A tyrosine on a loop of elongation factor 1-delta, the target, sits at the center of this site, surrounded by residues of a nanobody binder. Nearby lie an acidic loop and strands bearing lysines and hydrophobic side chains.

Target sequence: MRIGRPKKPVLIAKSSILLVCKPWDDETDMAKLEECVRSVQADGLLWGTSKLVPVGYGIRKLQIACVVEDDKVGTDLLEEEITKFEDYVNPEWIAAFNKI

Starting nanobody: QVQLQESGGGLVQPGGSLRLSCAASGSVSNIYDMGWYRQAPGKQRELVAAILSSGRTKYADSVKGRFTISRDNAKNTVYLQMNSLKPEDTAVYYCTADLRYEIPLYWGQGTQVTVSS

That tyrosine is target Tyr57. Numbering is sequential along each chain and follows no antibody scheme. Every structure and outcome here reflects a computer prediction of the interface, with nothing measured in a lab. Each trial alters the template, the best design so far, which begins as the starting nanobody.

## Trial 1: Arg56 and Leu105

What comes of changing Arg56 to Gly in CDR2 and Leu105 to Glu in CDR3? Predicted affinity decreases sharply, and no reliable pose emerges. In the template, Arg56 forms salt bridges with target Asp25, Asp26 and Glu27, while Leu105 rests against target Val55, Gly56 and Tyr57. Losing the charge pairing or burying an acid could each be responsible.

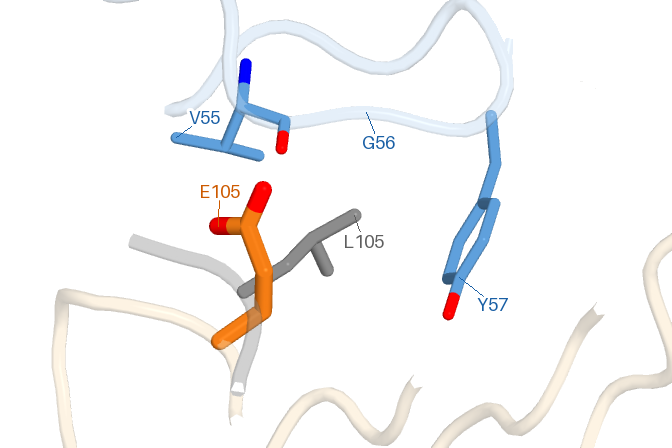
Leu105 to Glu, overlaid on the template's pose near target Val55, Gly56 and Tyr57, with the old side chain gray, the new orange and the target blue. Throughout, dashed lines are the polar contacts of just the one model drawn; only those that persist from model to model count as bonds in the text.

## Trial 2: Ala50 and Glu102

How do Ala50 to Val in CDR2 and Glu102 to Tyr in CDR3 fare? The variant ranks far lower and cannot be placed with confidence. Ala50 lies against target Tyr57 in the template, and the Glu102 backbone hydrogen-bonds to target Lys61. Added bulk at either position may disturb the fit.

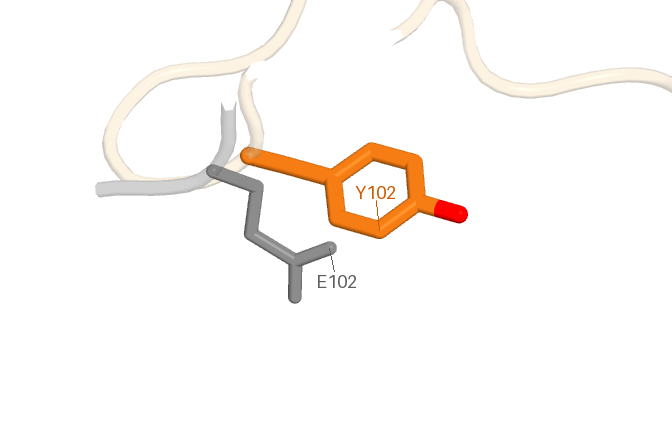
Glu102 to Tyr, with no target residue near enough to draw.

## Trial 3: Gly35

What does Gly35 to Glu in CDR1 do alone? Computed binding goes down steeply, leaving the pose uncertain. The glycine backbone hydrogen-bonds to target Tyr57, an approach that probably leaves little room for a side chain.

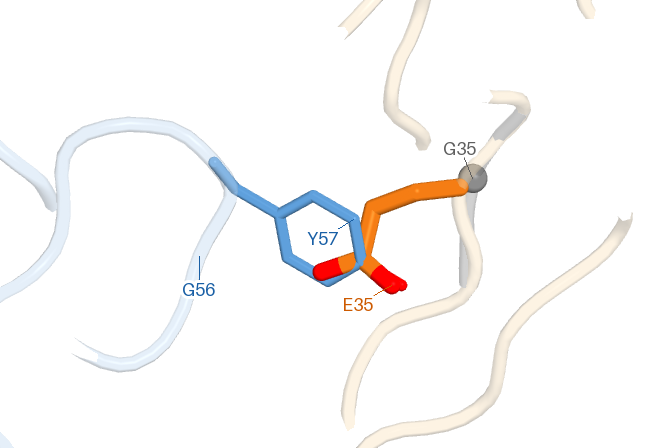
Gly35 to Glu, overlaid on the template's pose beside target Gly56 and Tyr57.

## Trial 4: Lys58

What follows from Lys58 to Gln in CDR2? Predicted affinity is about the same, and the template stays. Glutamine replaces the salt bridge to target Asp26 with a hydrogen bond, keeps the bond to the target Tyr57 backbone and also leans against that residue. A neutral polar group seems sufficient here.

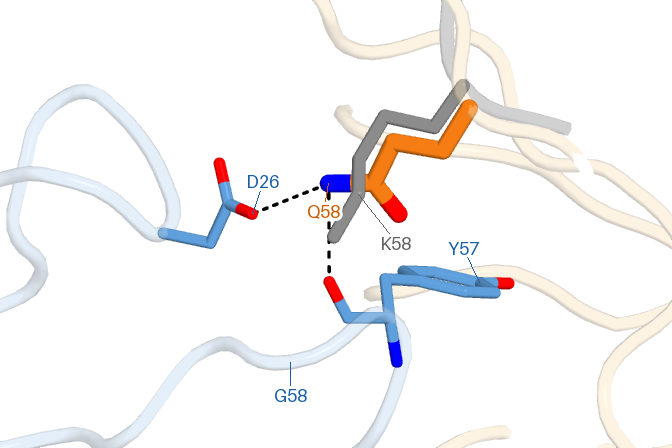
Lys58 to Gln beside target Asp26, Tyr57 and Gly58.

## Trial 5: Leu52 and Arg56

Where do Leu52 to Phe and Arg56 to Lys, both in CDR2, leave the design? It ranks higher and becomes the template. Leucine meets only target Asp25, whereas phenylalanine also reaches Asp26, Tyr57 and Ile59. Lys56 preserves the salt bridges to the acidic loop, and binder Ser53 gains a hydrogen bond to target Asn90. The ring plausibly fills spare room, though neither change is tested alone.

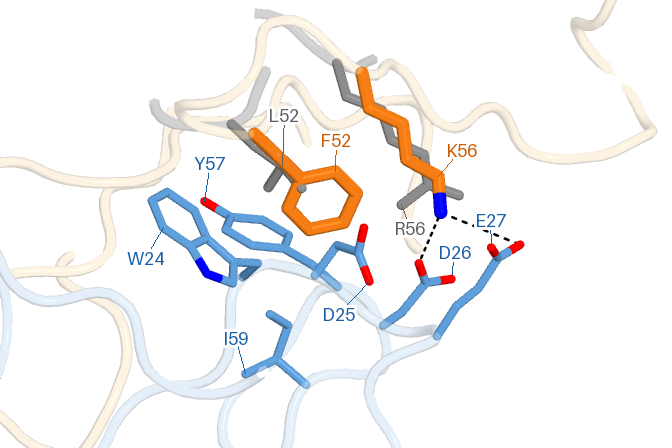
Leu52 to Phe and Arg56 to Lys among target Asp25, Asp26, Glu27, Tyr57 and Ile59.

## Trial 6: Tyr32 and Lys56

What about Tyr32 to Lys in CDR1 with Lys56 to Ile? The pair is expected to hurt badly. Lys32 keeps tyrosine's contact with target Trp93 and adds Glu92, but Ile56 gives up the salt bridges and only grazes target Asp25. Binder Phe52 also loses target Asp26. The missing charge beside the acidic loop is a likely cause.

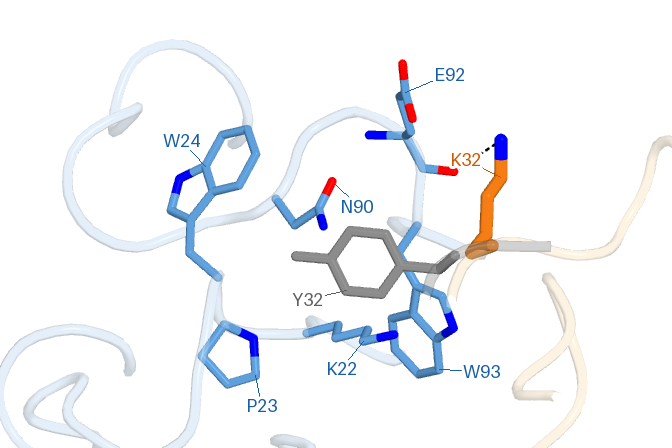
Tyr32 to Lys near target Lys22, Glu92 and Trp93.

## Trial 7: Tyr32 and Lys56 again

How does Tyr32 to Lys fare when paired with Lys56 to Ser? This variant is predicted to bind far worse than the template. Serine, although polar, forms no salt bridges, and Lys32 now leaves target Trp93 and brushes target Lys22, a like charge. Since this trial and the previous one share Lys32, position 56 cannot take all the blame.

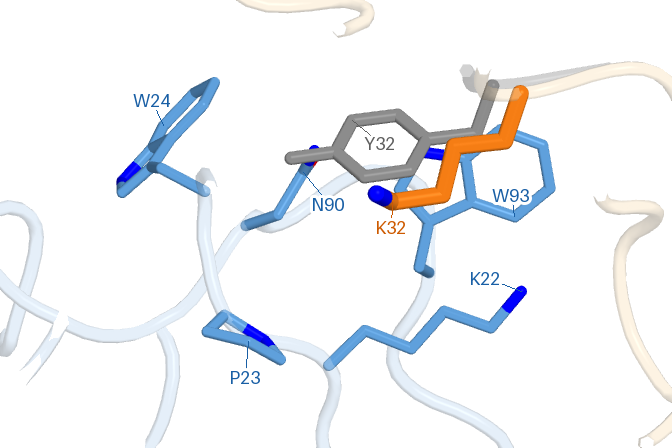
Tyr32 to Lys near target Lys22, Asn90 and Trp93.

## Trial 8: Tyr32 and Ile103

What results from Tyr32 to Arg with Ile103 to Val in CDR3? Predicted affinity decreases. Arginine trades contact with target Trp93 for a salt bridge to Glu92. Valine still touches target Val53 but loses Val20 and the backbone hydrogen bond to Lys61. The new charge pair may not repay the lost hydrophobic contact.

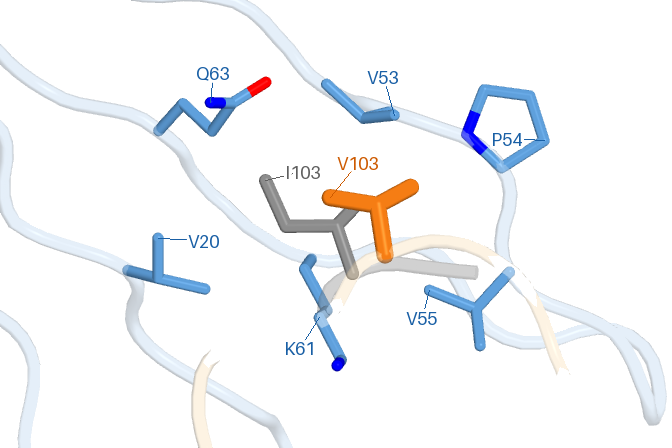
Ile103 to Val near target Val20, Val53 and Lys61.

## Trial 9: Asn30 and Leu105

How do Asn30 to Phe in CDR1 and Leu105 to Met affect the design? Computed binding goes down a long way. Local contacts do not explain it: position 30 has no lasting target contact either way, and methionine keeps leucine's partners. The effect may be indirect, as hydrogen bonds vanish from binder Arg100 to target Glu92 and from binder Ile103 to target Lys61.

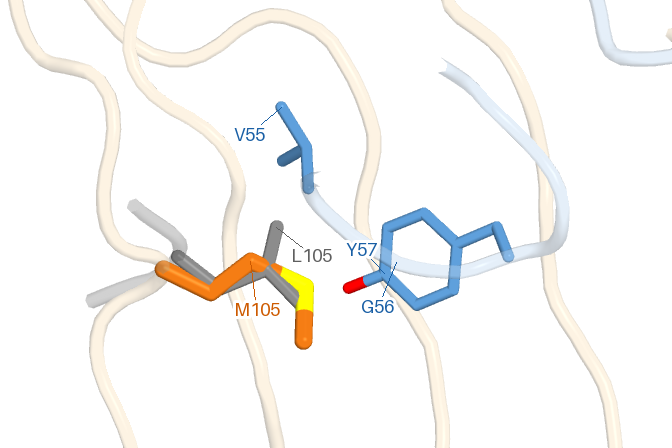
Leu105 to Met beside target Val55, Gly56 and Tyr57.

## Trial 10: Ser29 and Ile103

What happens with Ser29 to Met in CDR1 and Ile103 to Lys? The design ranks lower. Neither residue at 29 holds a target contact, and Lys103 loses isoleucine's hold on target Val20, Val53 and Lys61. A positive charge probably suits these valines and their neighboring lysine poorly.

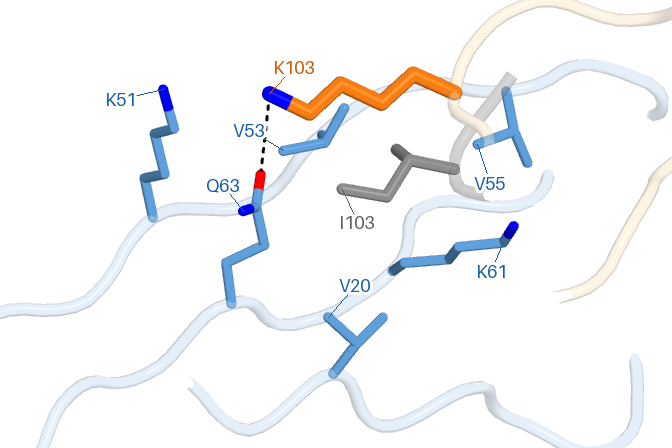
Ile103 to Lys near target Val20, Val53 and Lys61.

## Trial 11: Ser29 and Ile103 again

And Ser29 to Phe with Ile103 to Ser? Together they are expected to hurt. Position 29 still does not engage the target, while Ser103 merely skims target Val53, Pro54 and Val55. Serine appears too small and polar to replace isoleucine.

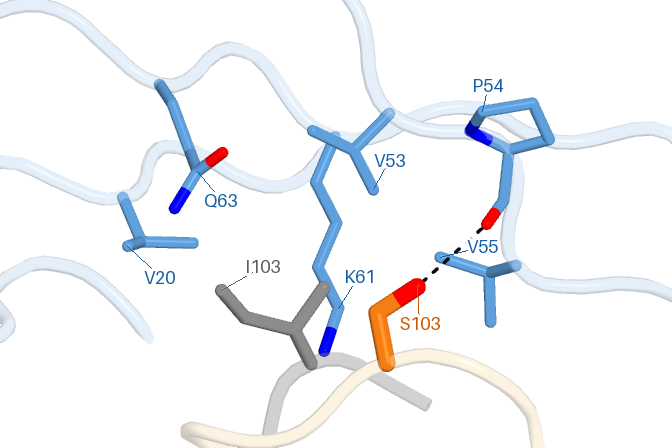
Ile103 to Ser near target Val20, Val53, Pro54 and Val55.

## Trial 12: Asn30 and Thr96

What is the effect of Asn30 to Met with Thr96 to Tyr in CDR3? The variant is predicted to bind worse. Position 30 remains without a stable partner, and Tyr96 presses against target Tyr57 in place of threonine's hydrogen bonds. Binder Asp33 and Asp98 gain hydrogen bonds to Tyr57, but Gly35 loses its own and Tyr37 its packing, suggesting that the larger ring rearranges the pocket.

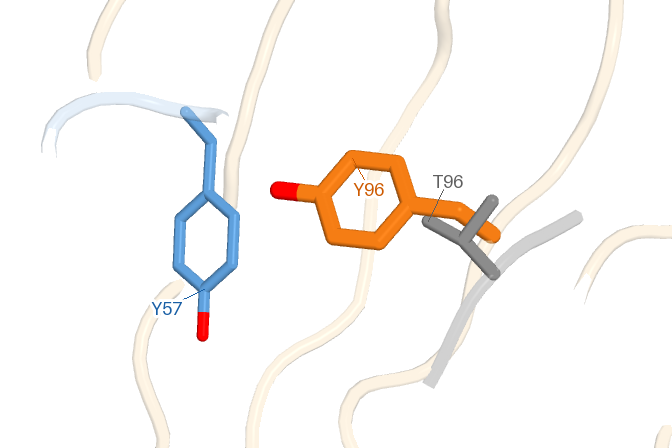
Thr96 to Tyr beside target Tyr57.

## Trial 13: Ser54

What does Ser54 to His in CDR2 bring? Predicted affinity increases, and the change enters the template. Serine has no steady partner, whereas histidine lies against target Trp24 and Asp25 and hydrogen-bonds to the latter. Its longer reach seems to outweigh the loss of binder Lys56's salt bridge to Asp25.

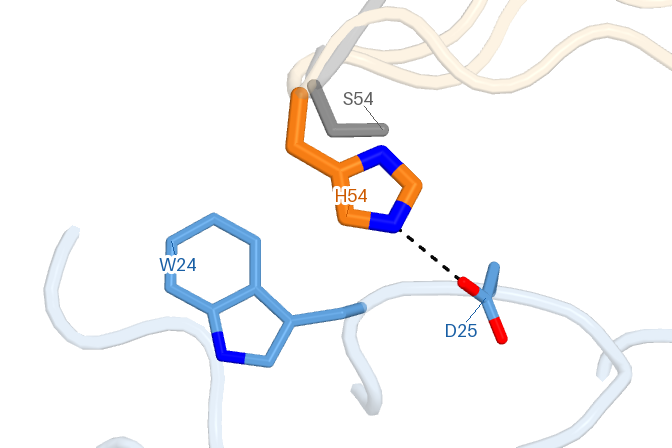
Ser54 to His beside target Trp24 and Asp25.

## Trial 14: Tyr32 and Met34

How does the design respond to Tyr32 to Ile and Met34 to Thr in CDR1? Computed binding goes up, and both are carried forward. Isoleucine stays against target Glu92 and Trp93 without tyrosine's hydrogen bond to the Glu92 backbone, while position 34 only grazes target Tyr57 before and after. These contacts do not explain the gain.

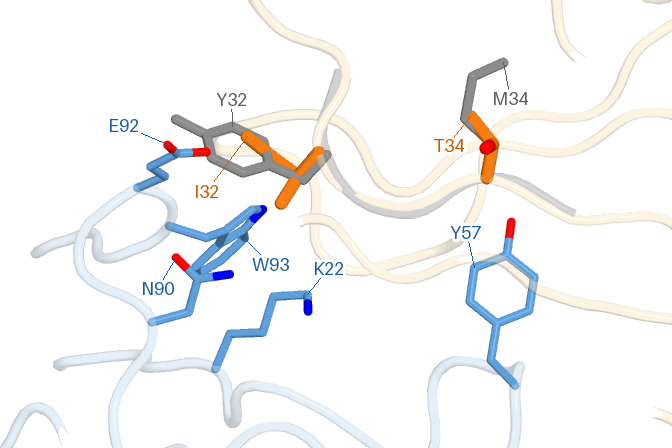
Tyr32 to Ile and Met34 to Thr near target Tyr57, Glu92 and Trp93.

## Trial 15: Gly35 and Leu105

What do Gly35 to Leu and Leu105 to Met do together? The variant ranks far lower, with no dependable pose. Both positions contact target Tyr57 in the template. Crowding at 35 would agree with trial 3, but Met105 also features in the large drop of trial 9, so either may contribute.

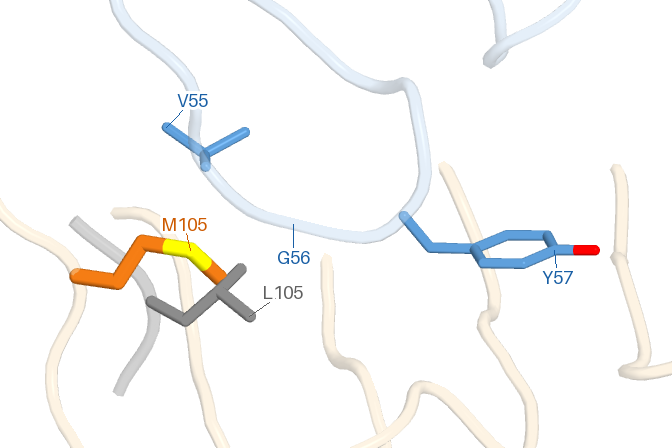
Leu105 to Met near target Val55, Gly56 and Tyr57.

## Trial 16: Thr34 and Phe52

What if Thr34 to Met and Phe52 to Leu restore the starting residues? Predicted affinity decreases, so the template stands. Position 34 still hardly meets target Tyr57, while Leu52 keeps target Asp25 and Ile59 but loses Asp26 and Tyr57. This supports a role for the ring without isolating it.

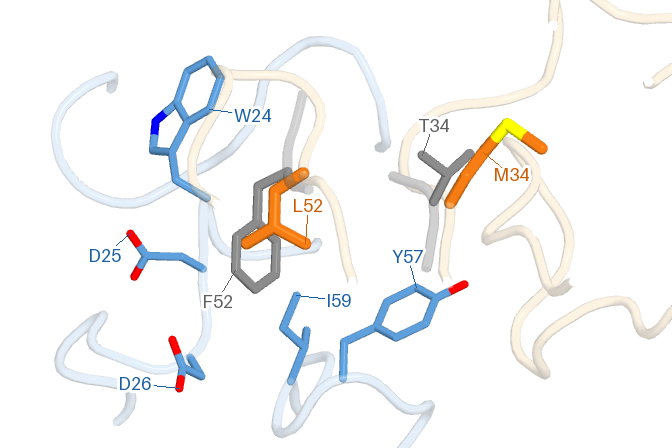
Phe52 to Leu and Thr34 to Met near target Asp25, Asp26, Tyr57 and Ile59.

## The resulting design

The best design comes from trial 14 and carries Ile32, Thr34, Phe52, His54 and Lys56. It ranks far higher than the start, and its interface is predicted with confidence.

Final sequence: QVQLQESGGGLVQPGGSLRLSCAASGSVSNIIDTGWYRQAPGKQRELVAAIFSHGKTKYADSVKGRFTISRDNAKNTVYLQMNSLKPEDTAVYYCTADLRYEIPLYWGQGTQVTVSS

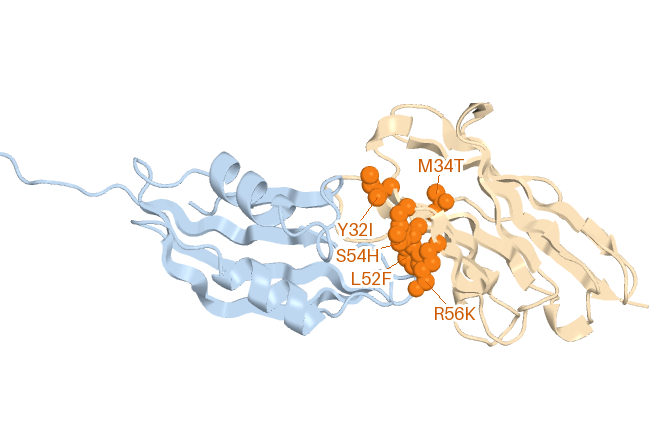
The final complex, with the target pale blue, the binder pale orange and side chains that differ from the start as orange spheres.

## What the target wants

The predictions favor a close fit around target Tyr57, built from binder Gly35, Ala50, Thr96, Leu105 and framework Tyr37 and Leu47. At the acidic loop they favor an aromatic ring at binder position 52, histidine at 54 and a positive charge at 56, while 58 accepts lysine or glutamine.

Along the strands, hydrophobic side chains appear preferred, with binder Ile32 against target Trp93 and binder Ile103 against target Val20. Binder Asp33 and Asp98 pair with target lysines, though neither is varied.

The clearest change to avoid is a large side chain at 35. Paired changes also suggest avoiding extra bulk at 50 or 96, a neutral residue at 56, a positive charge at 32, a smaller or charged residue at 103, and replacement of Leu105.